The starting design was a minibinder of two helices joined by a loop, set against a PAS domain-containing protein from Bacillaceae.

Target: MLNRLDLFFQLFNNMTDLVYLTKVNSDKTFSYVLLNKPAKDLYGLTNESFGKPIEVVLPINAYQIIKGKYEEAMEKKKPIVYEDRVSVSTQSQNGSENKEIIYCESTITPVFNHDGECTHLLAIVRNLTEQREKEKEIQRMKGTAISFYNQFDIKEKNTI

Starting binder: SMDEEELVAKILKILIPKLEELIRRSGGGDMPPSDVNALRQFRVLYRELIRDLARRAAFRRRRRR

All structures and outcomes here were computed, and none was checked experimentally.

The binder's first helix ran from the target's N-terminal helix across its sheet, reaching target Glu105 and Arg126. The second set Phe42 among target Phe8, Leu11, Phe12 and Met15, with polar contacts on either side, to the target's Thr16 loop and its Arg4.

## Mutant 1

Consider Leu19Phe and Phe42Arg. Binder Leu19 had touched target Met15, part of the hydrophobic patch under binder Phe42. Predicted affinity fell relative to the starting design, which remained the incumbent. The pose shifted, and Phe19 took over the patch while Arg42 found no lasting partner. A ring supplied from the other helix apparently could not make up the loss.

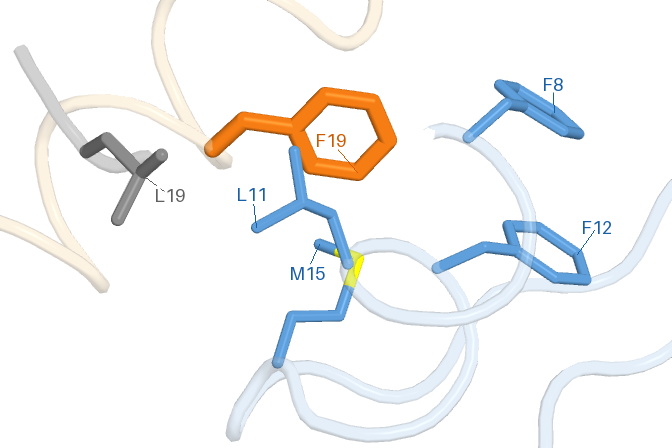
Leu19Phe, with the old binder overlaid on the new pose: old side chain gray, new orange, and target Phe8, Leu11, Phe12 and Met15 blue. Dashes in these pictures mark polar contacts in a single prediction; the text goes by what most predictions agree on, which may be fewer bonds.

## Mutant 2

Ile14Gln, Lys18Thr, Asp35Val and Phe42Tyr came next. Binder Ile14 and Lys18 had rested on the target's sheet, Asp35 on its loop and Phe42 on its hydrophobic patch. Modelled binding dropped sharply. No reliable pose emerged, though added polarity at positions 14 and 42 may have contributed.

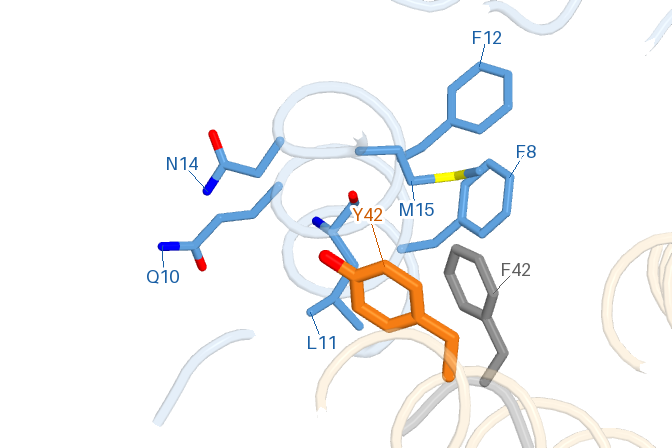
Phe42Tyr, overlaid on the earlier pose, near target Phe8, Leu11, Phe12 and Met15.

## Mutant 3

This mutant combined Glu5Lys, Ile11Lys, Ala38Tyr and Leu45Val. Binder Glu5 had paired with target Arg4, binder Ile11 and Leu45 had flanked target Phe8, and binder Ala38 had grazed target Leu11 and Met15. Predicted binding came out far weaker than the incumbent's. The pose was uncertain, so charge repulsion and a buried lysine were only plausible explanations.

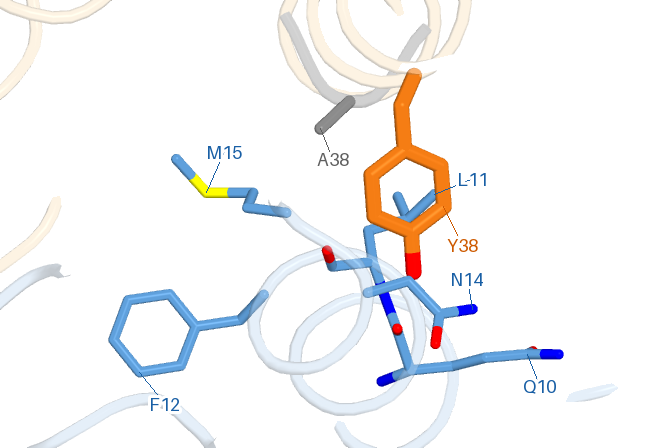
Ala38Tyr, overlaid on the earlier pose, near target Leu11, Asn14 and Met15.

## Mutant 4

The binder was changed by Val8Trp and Asp52Trp. The valine had lain against target Leu5 and Phe8, and the aspartate had paired with target Arg4. A large impairment of predicted binding followed. The binder sat differently, its Trp8 on target Leu34 and its Trp52 just brushing target Leu5, suggesting that the original arrangement could not accommodate the bulk.

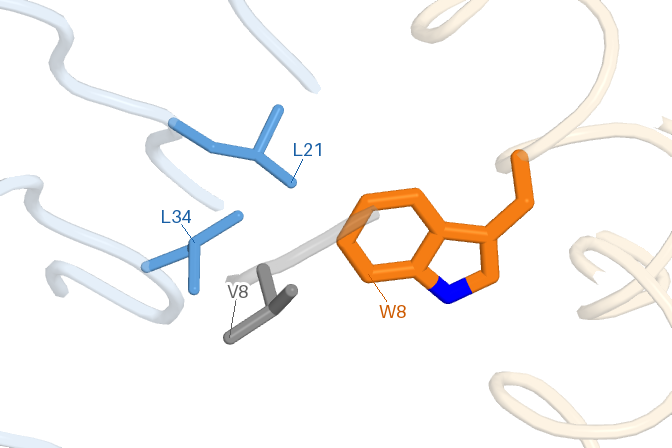
Val8Trp near target Leu21 and Leu34, with the old binder overlaid on the new pose.

## Mutant 5

Leu12Arg, Leu15Phe, Leu22Ile and Arg25Pro all fell in the first helix. The leucines had touched target Phe8, Val19, Ile124 and Arg126, and the arginine had paired with target Glu105. This form was predicted to perform far worse than the incumbent. It could not be placed with confidence; a charge facing target Phe8 and a proline within the helix were likely liabilities.

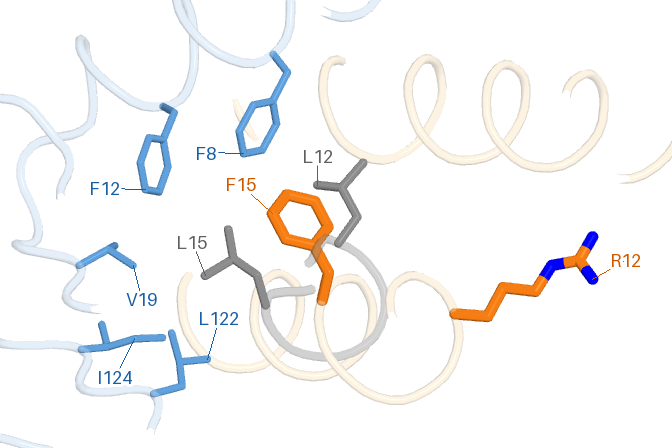
Leu15Phe and Leu12Arg, overlaid on the earlier pose, near target Phe8, Phe12, Val19 and Ile124.

## Mutant 6

Take Glu4Leu and Leu12Phe, at positions touching target Leu5 and Phe8, respectively. Computed affinity was greatly lowered. Both new side chains kept the old partners, so the contacts did not explain the loss.

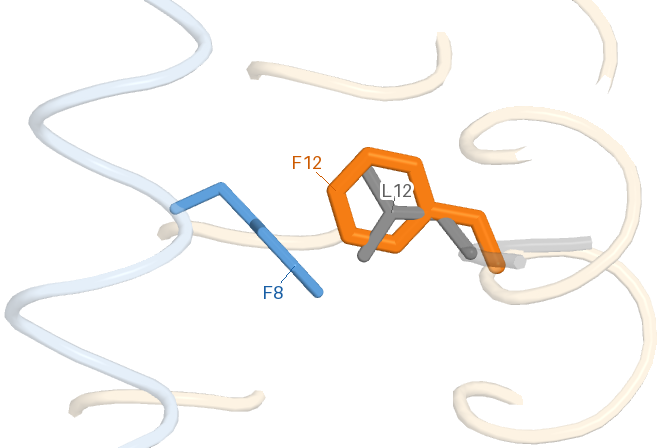
Leu12Phe beside target Phe8.

## Mutant 7

Leu22Arg and Glu48Gln were tried together. The leucine had leaned on target Arg126, and the glutamate had paired with target Arg4. Modelled binding rose, and this mutant became the incumbent. Binder Arg22 formed a salt bridge with target Asp17 while staying against target Arg126, despite their like charges. Binder Gln48 still touched target Arg4, and binder Lys18 gained a bridge to target Glu105. The new ion pairs probably outweighed the lost one, although neither mutation was tested alone.

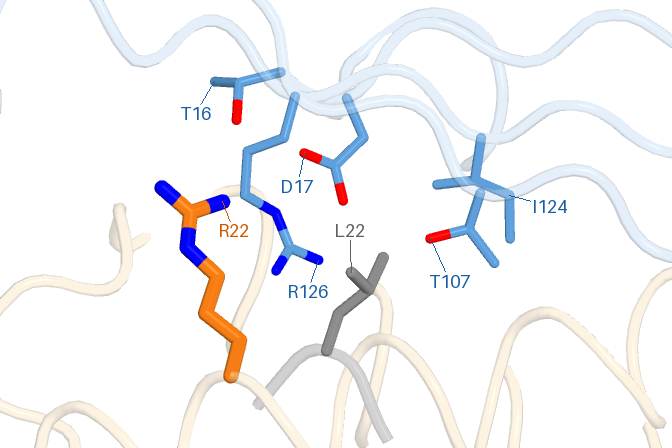
Leu22Arg near target Thr16, Asp17 and Arg126.

## Mutant 8

Asp35Val and Asp52Glu replaced aspartates that had, respectively, hydrogen-bonded to target Thr16 and paired with target Arg4. Predicted binding came out weaker than the incumbent's. Binder Val35 only skimmed the target's loop, and binder Glu52 had no consistent contact. Valine's side chain cannot hydrogen-bond, and the longer glutamate may have misplaced its charge.

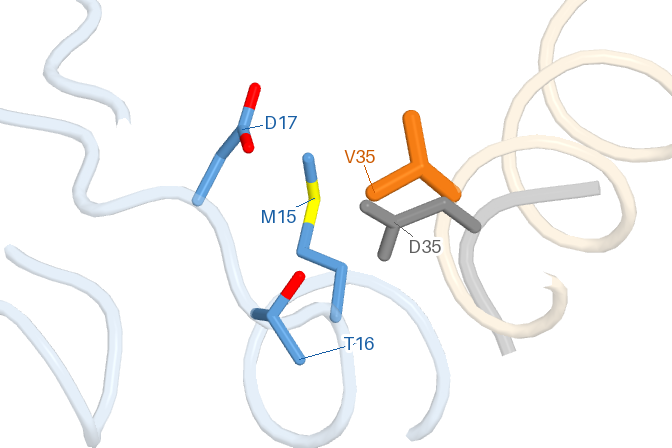
Asp35Val beside target Met15, Thr16 and Asp17.

## Mutant 9

The binder received Val8Asp, Ile11Val, Leu49Phe and Asp52Trp. Its Val8 and Ile11 had shared target Phe8, while its Leu49 and Asp52 had engaged target Arg4. Predicted binding was severely impaired. There was no dependable pose, but a carboxylate at hydrophobic position 8 was a reasonable suspect.

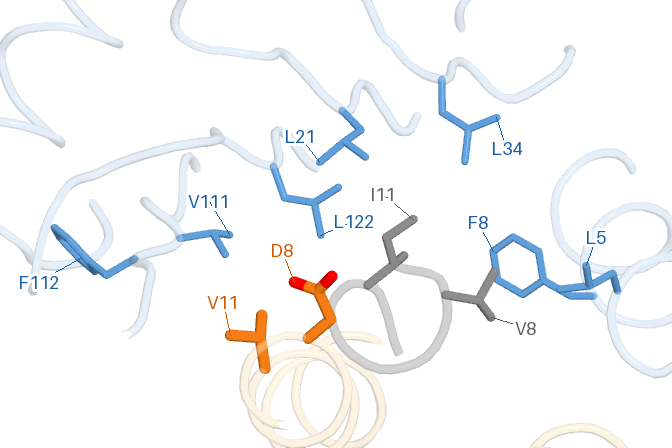
Ile11Val and Val8Asp, overlaid on the earlier pose, near target Leu5, Phe8, Leu21 and Leu122.

## Mutant 10

Gln41Gly and Ile50Leu altered the second helix, where the glutamine had touched target Leu11 and the isoleucine had no regular target partner. This form was predicted to perform about on a par with the incumbent, which was kept. Binder Gly41 scarcely reached target Leu11, and binder Leu50 stayed off the interface. Contacts gained and lost along the first helix may have balanced out.

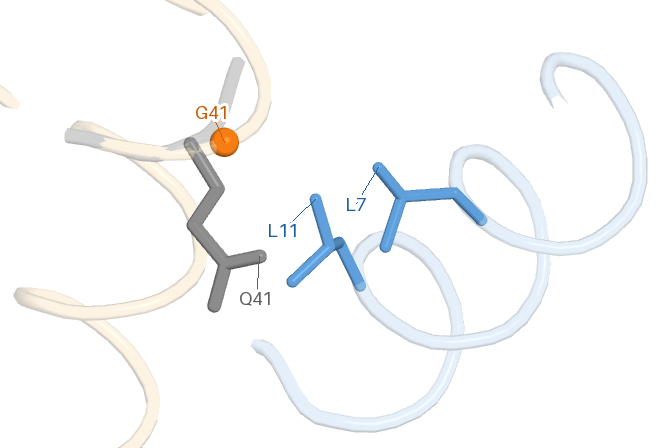
Gln41Gly near target Leu7 and Leu11.

## Mutant 11

Consider Leu7Phe and Leu12Phe, replacing binder leucines that had met target Leu21 and Phe8, respectively. Predicted affinity was lowered. Binder Phe7 left its old partner and merely grazed target Val33, while binder Phe12 stayed on target Phe8. Both mutants carrying Leu12Phe had now lost ground, hinting that the ring fitted poorly, though it never appeared alone.

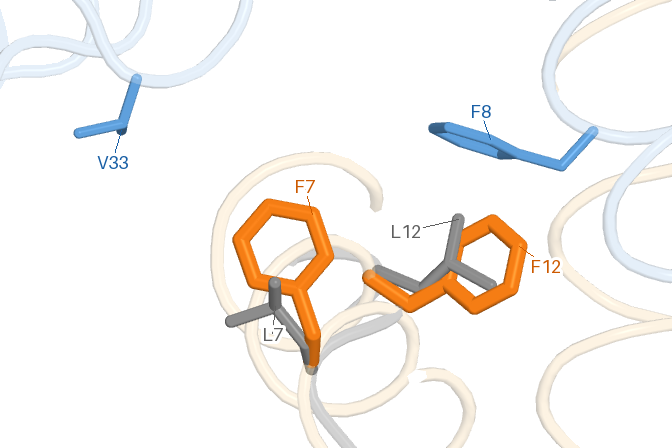
Leu7Phe and Leu12Phe near target Phe8 and Val33, with the old binder overlaid on the new pose.

## Mutant 12

Next came Leu7Val, Ile11Val, Arg22Lys and Gly28Pro. Binder Leu7 and Ile11 had shared target Leu21, binder Arg22 had paired with target Asp17, and the loop glycine had no settled target contact. Modelled binding rose, and all four mutations passed into the new incumbent.

Binder Lys22 kept the salt bridge and added a hydrogen bond to target Thr16. Binder Val11 held target Leu21 and Leu122 but let go of Phe8, and binder Val7 hardly reached the target. Pro28 stayed clear of the interface. The extra hydrogen bond or a stiffer binder loop might have helped, but their effects could not be separated.

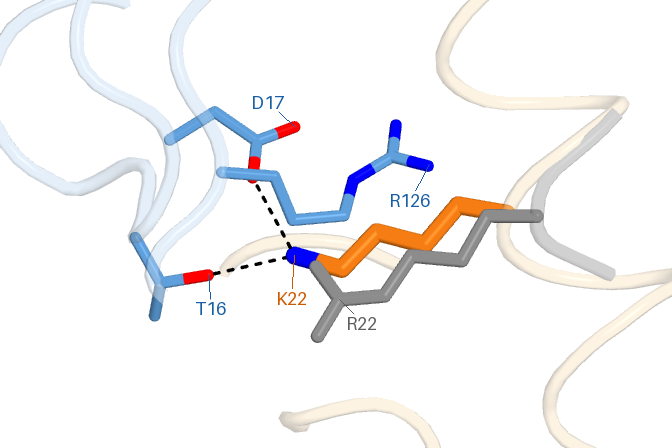
Arg22Lys near target Thr16, Asp17 and Arg126.

## Mutant 13

This mutant carried Val8Ile, Ile14Leu, Lys22His and Asp52Phe. The valine had touched target Leu5 and Phe8, and the isoleucine target Thr109 and Leu122; the charged residues had paired with target Asp17 and Arg4. Predicted binding came out weaker than the incumbent's. Binder Ile8 and Leu14 kept those partners, but binder His22 offered target Asp17 only a hydrogen bond, and binder Phe52 lay on target Met1. The loss of both salt bridges was a plausible cause.

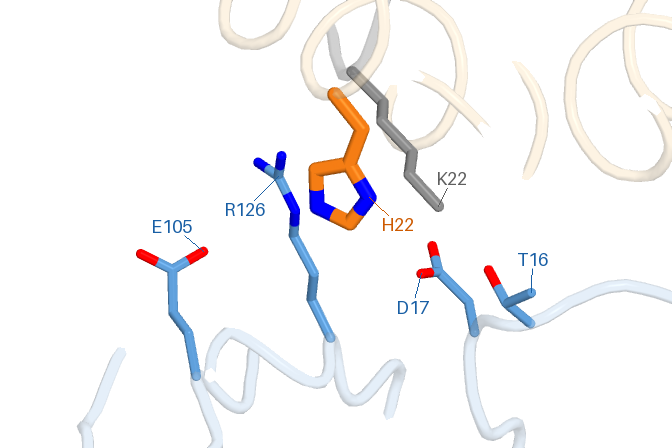
Lys22His near target Thr16, Asp17, Glu105 and Arg126.

## Mutant 14

The binder was changed by Val8Ser, Lys18Met, Asp35Gln and Asn37Trp. The valine had touched target Leu5 and Phe8, the lysine and aspartate had hydrogen-bonded to target Thr107 and Thr16, and the asparagine had brushed target Leu11. A large loss of predicted binding followed. No trustworthy pose was found, perhaps because several anchoring points were disturbed together.

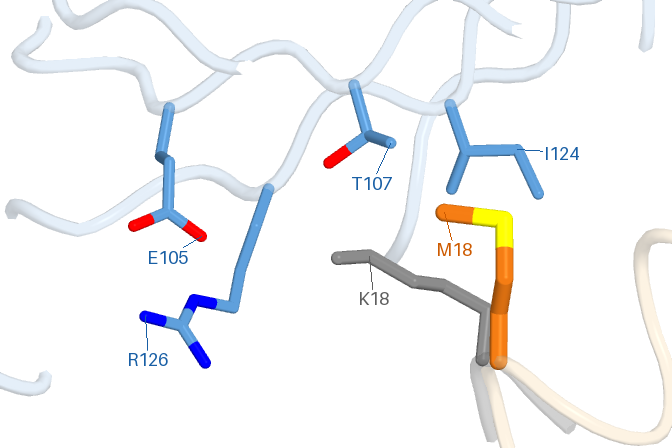
Lys18Met, overlaid on the earlier pose, near target Glu105, Thr107, Ile124 and Arg126.

## Mutant 15

Val7Leu and Phe59Ala replaced a valine that had grazed target Leu21 and a phenylalanine with no persistent target contact. In prediction, this form performed about as well as the incumbent, which stayed. Binder Leu7 reached target Leu21 and His120, while binder Ala59 remained unengaged. Both positions seemed peripheral.

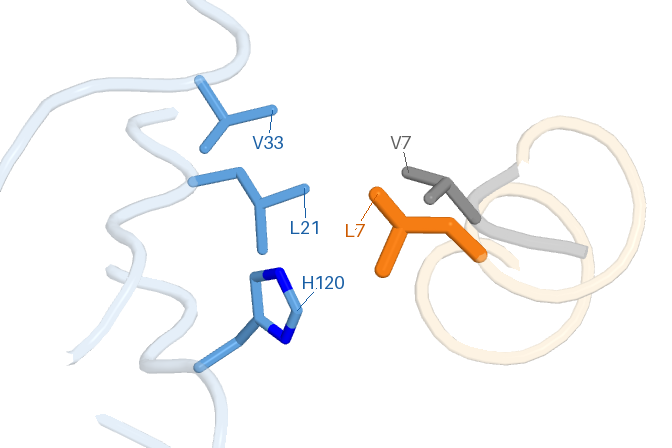
Val7Leu near target Leu21, Val33 and His120.

## Mutant 16

Take Leu12Ile, Asp35Ser, Phe42Leu and Gln48Arg. The old residues had, in order, touched target Phe8, hydrogen-bonded to target Thr16, covered the hydrophobic patch and skimmed target Arg4. Computed affinity was greatly lowered. Binder Ile12 kept its partner, but Ser35 lost hold of the loop. Binder Leu42 reached only target Leu11, and binder Arg48 brought positive charge against target Arg4. These costs probably compounded.

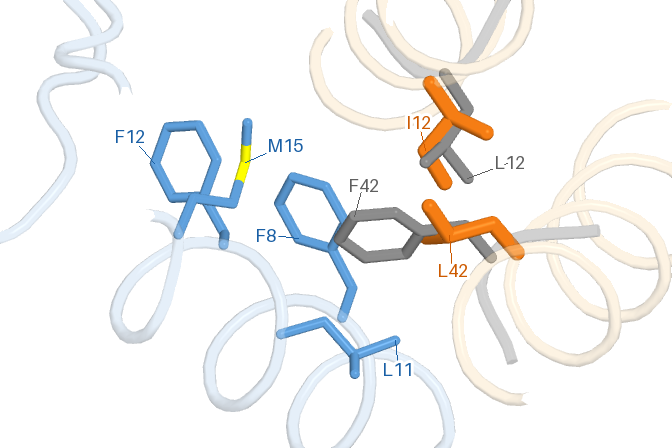
Phe42Leu and Leu12Ile near target Phe8, Leu11, Phe12 and Met15.

## What the target favored

Mutant 12 was the best design overall, with a confidently modelled interface and stronger predicted binding than the start. It carried Leu7Val, Ile11Val, Leu22Lys, Gly28Pro and Glu48Gln.

Final binder: SMDEEEVVAKVLKILIPKLEEKIRRSGPGDMPPSDVNALRQFRVLYRQLIRDLARRAAFRRRRRR

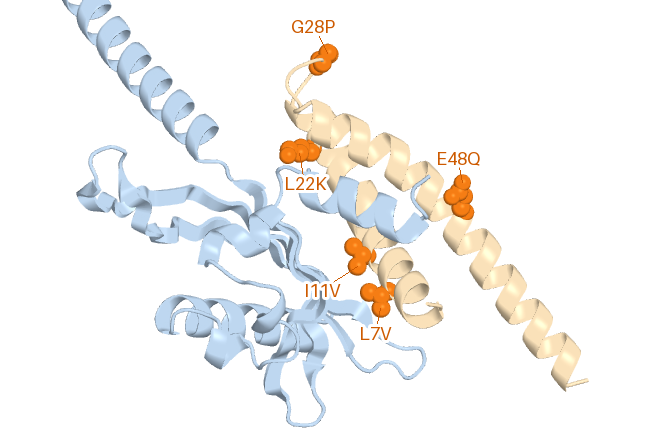
The final complex, with the target pale blue, the binder pale orange and side chains differing from the start as orange spheres.

Because mutations always came in groups, the preferences at individual positions remained inferences. The predictions favored a hydrophobic center, with binder Phe42 spanning target Phe8, Leu11, Phe12 and Met15. Around it they favored aliphatic binder residues: Val8, Leu12, Leu15, Leu19 and Leu45 on or beside that patch, and Val11 and Ile14 on the sheet.

At the edges they favored matched polar groups: binder Asp35 for target Thr16, binder Glu5 and Asp52 for target Arg4, binder Lys18 and Arg25 for target Thr107 and Glu105, and lysine or arginine at binder position 22 for target Asp17. They disfavored designs that put charge in the hydrophobic center, aromatic bulk at binder positions 8, 12 or 52, positive charge beside target Arg4, or proline within the first helix.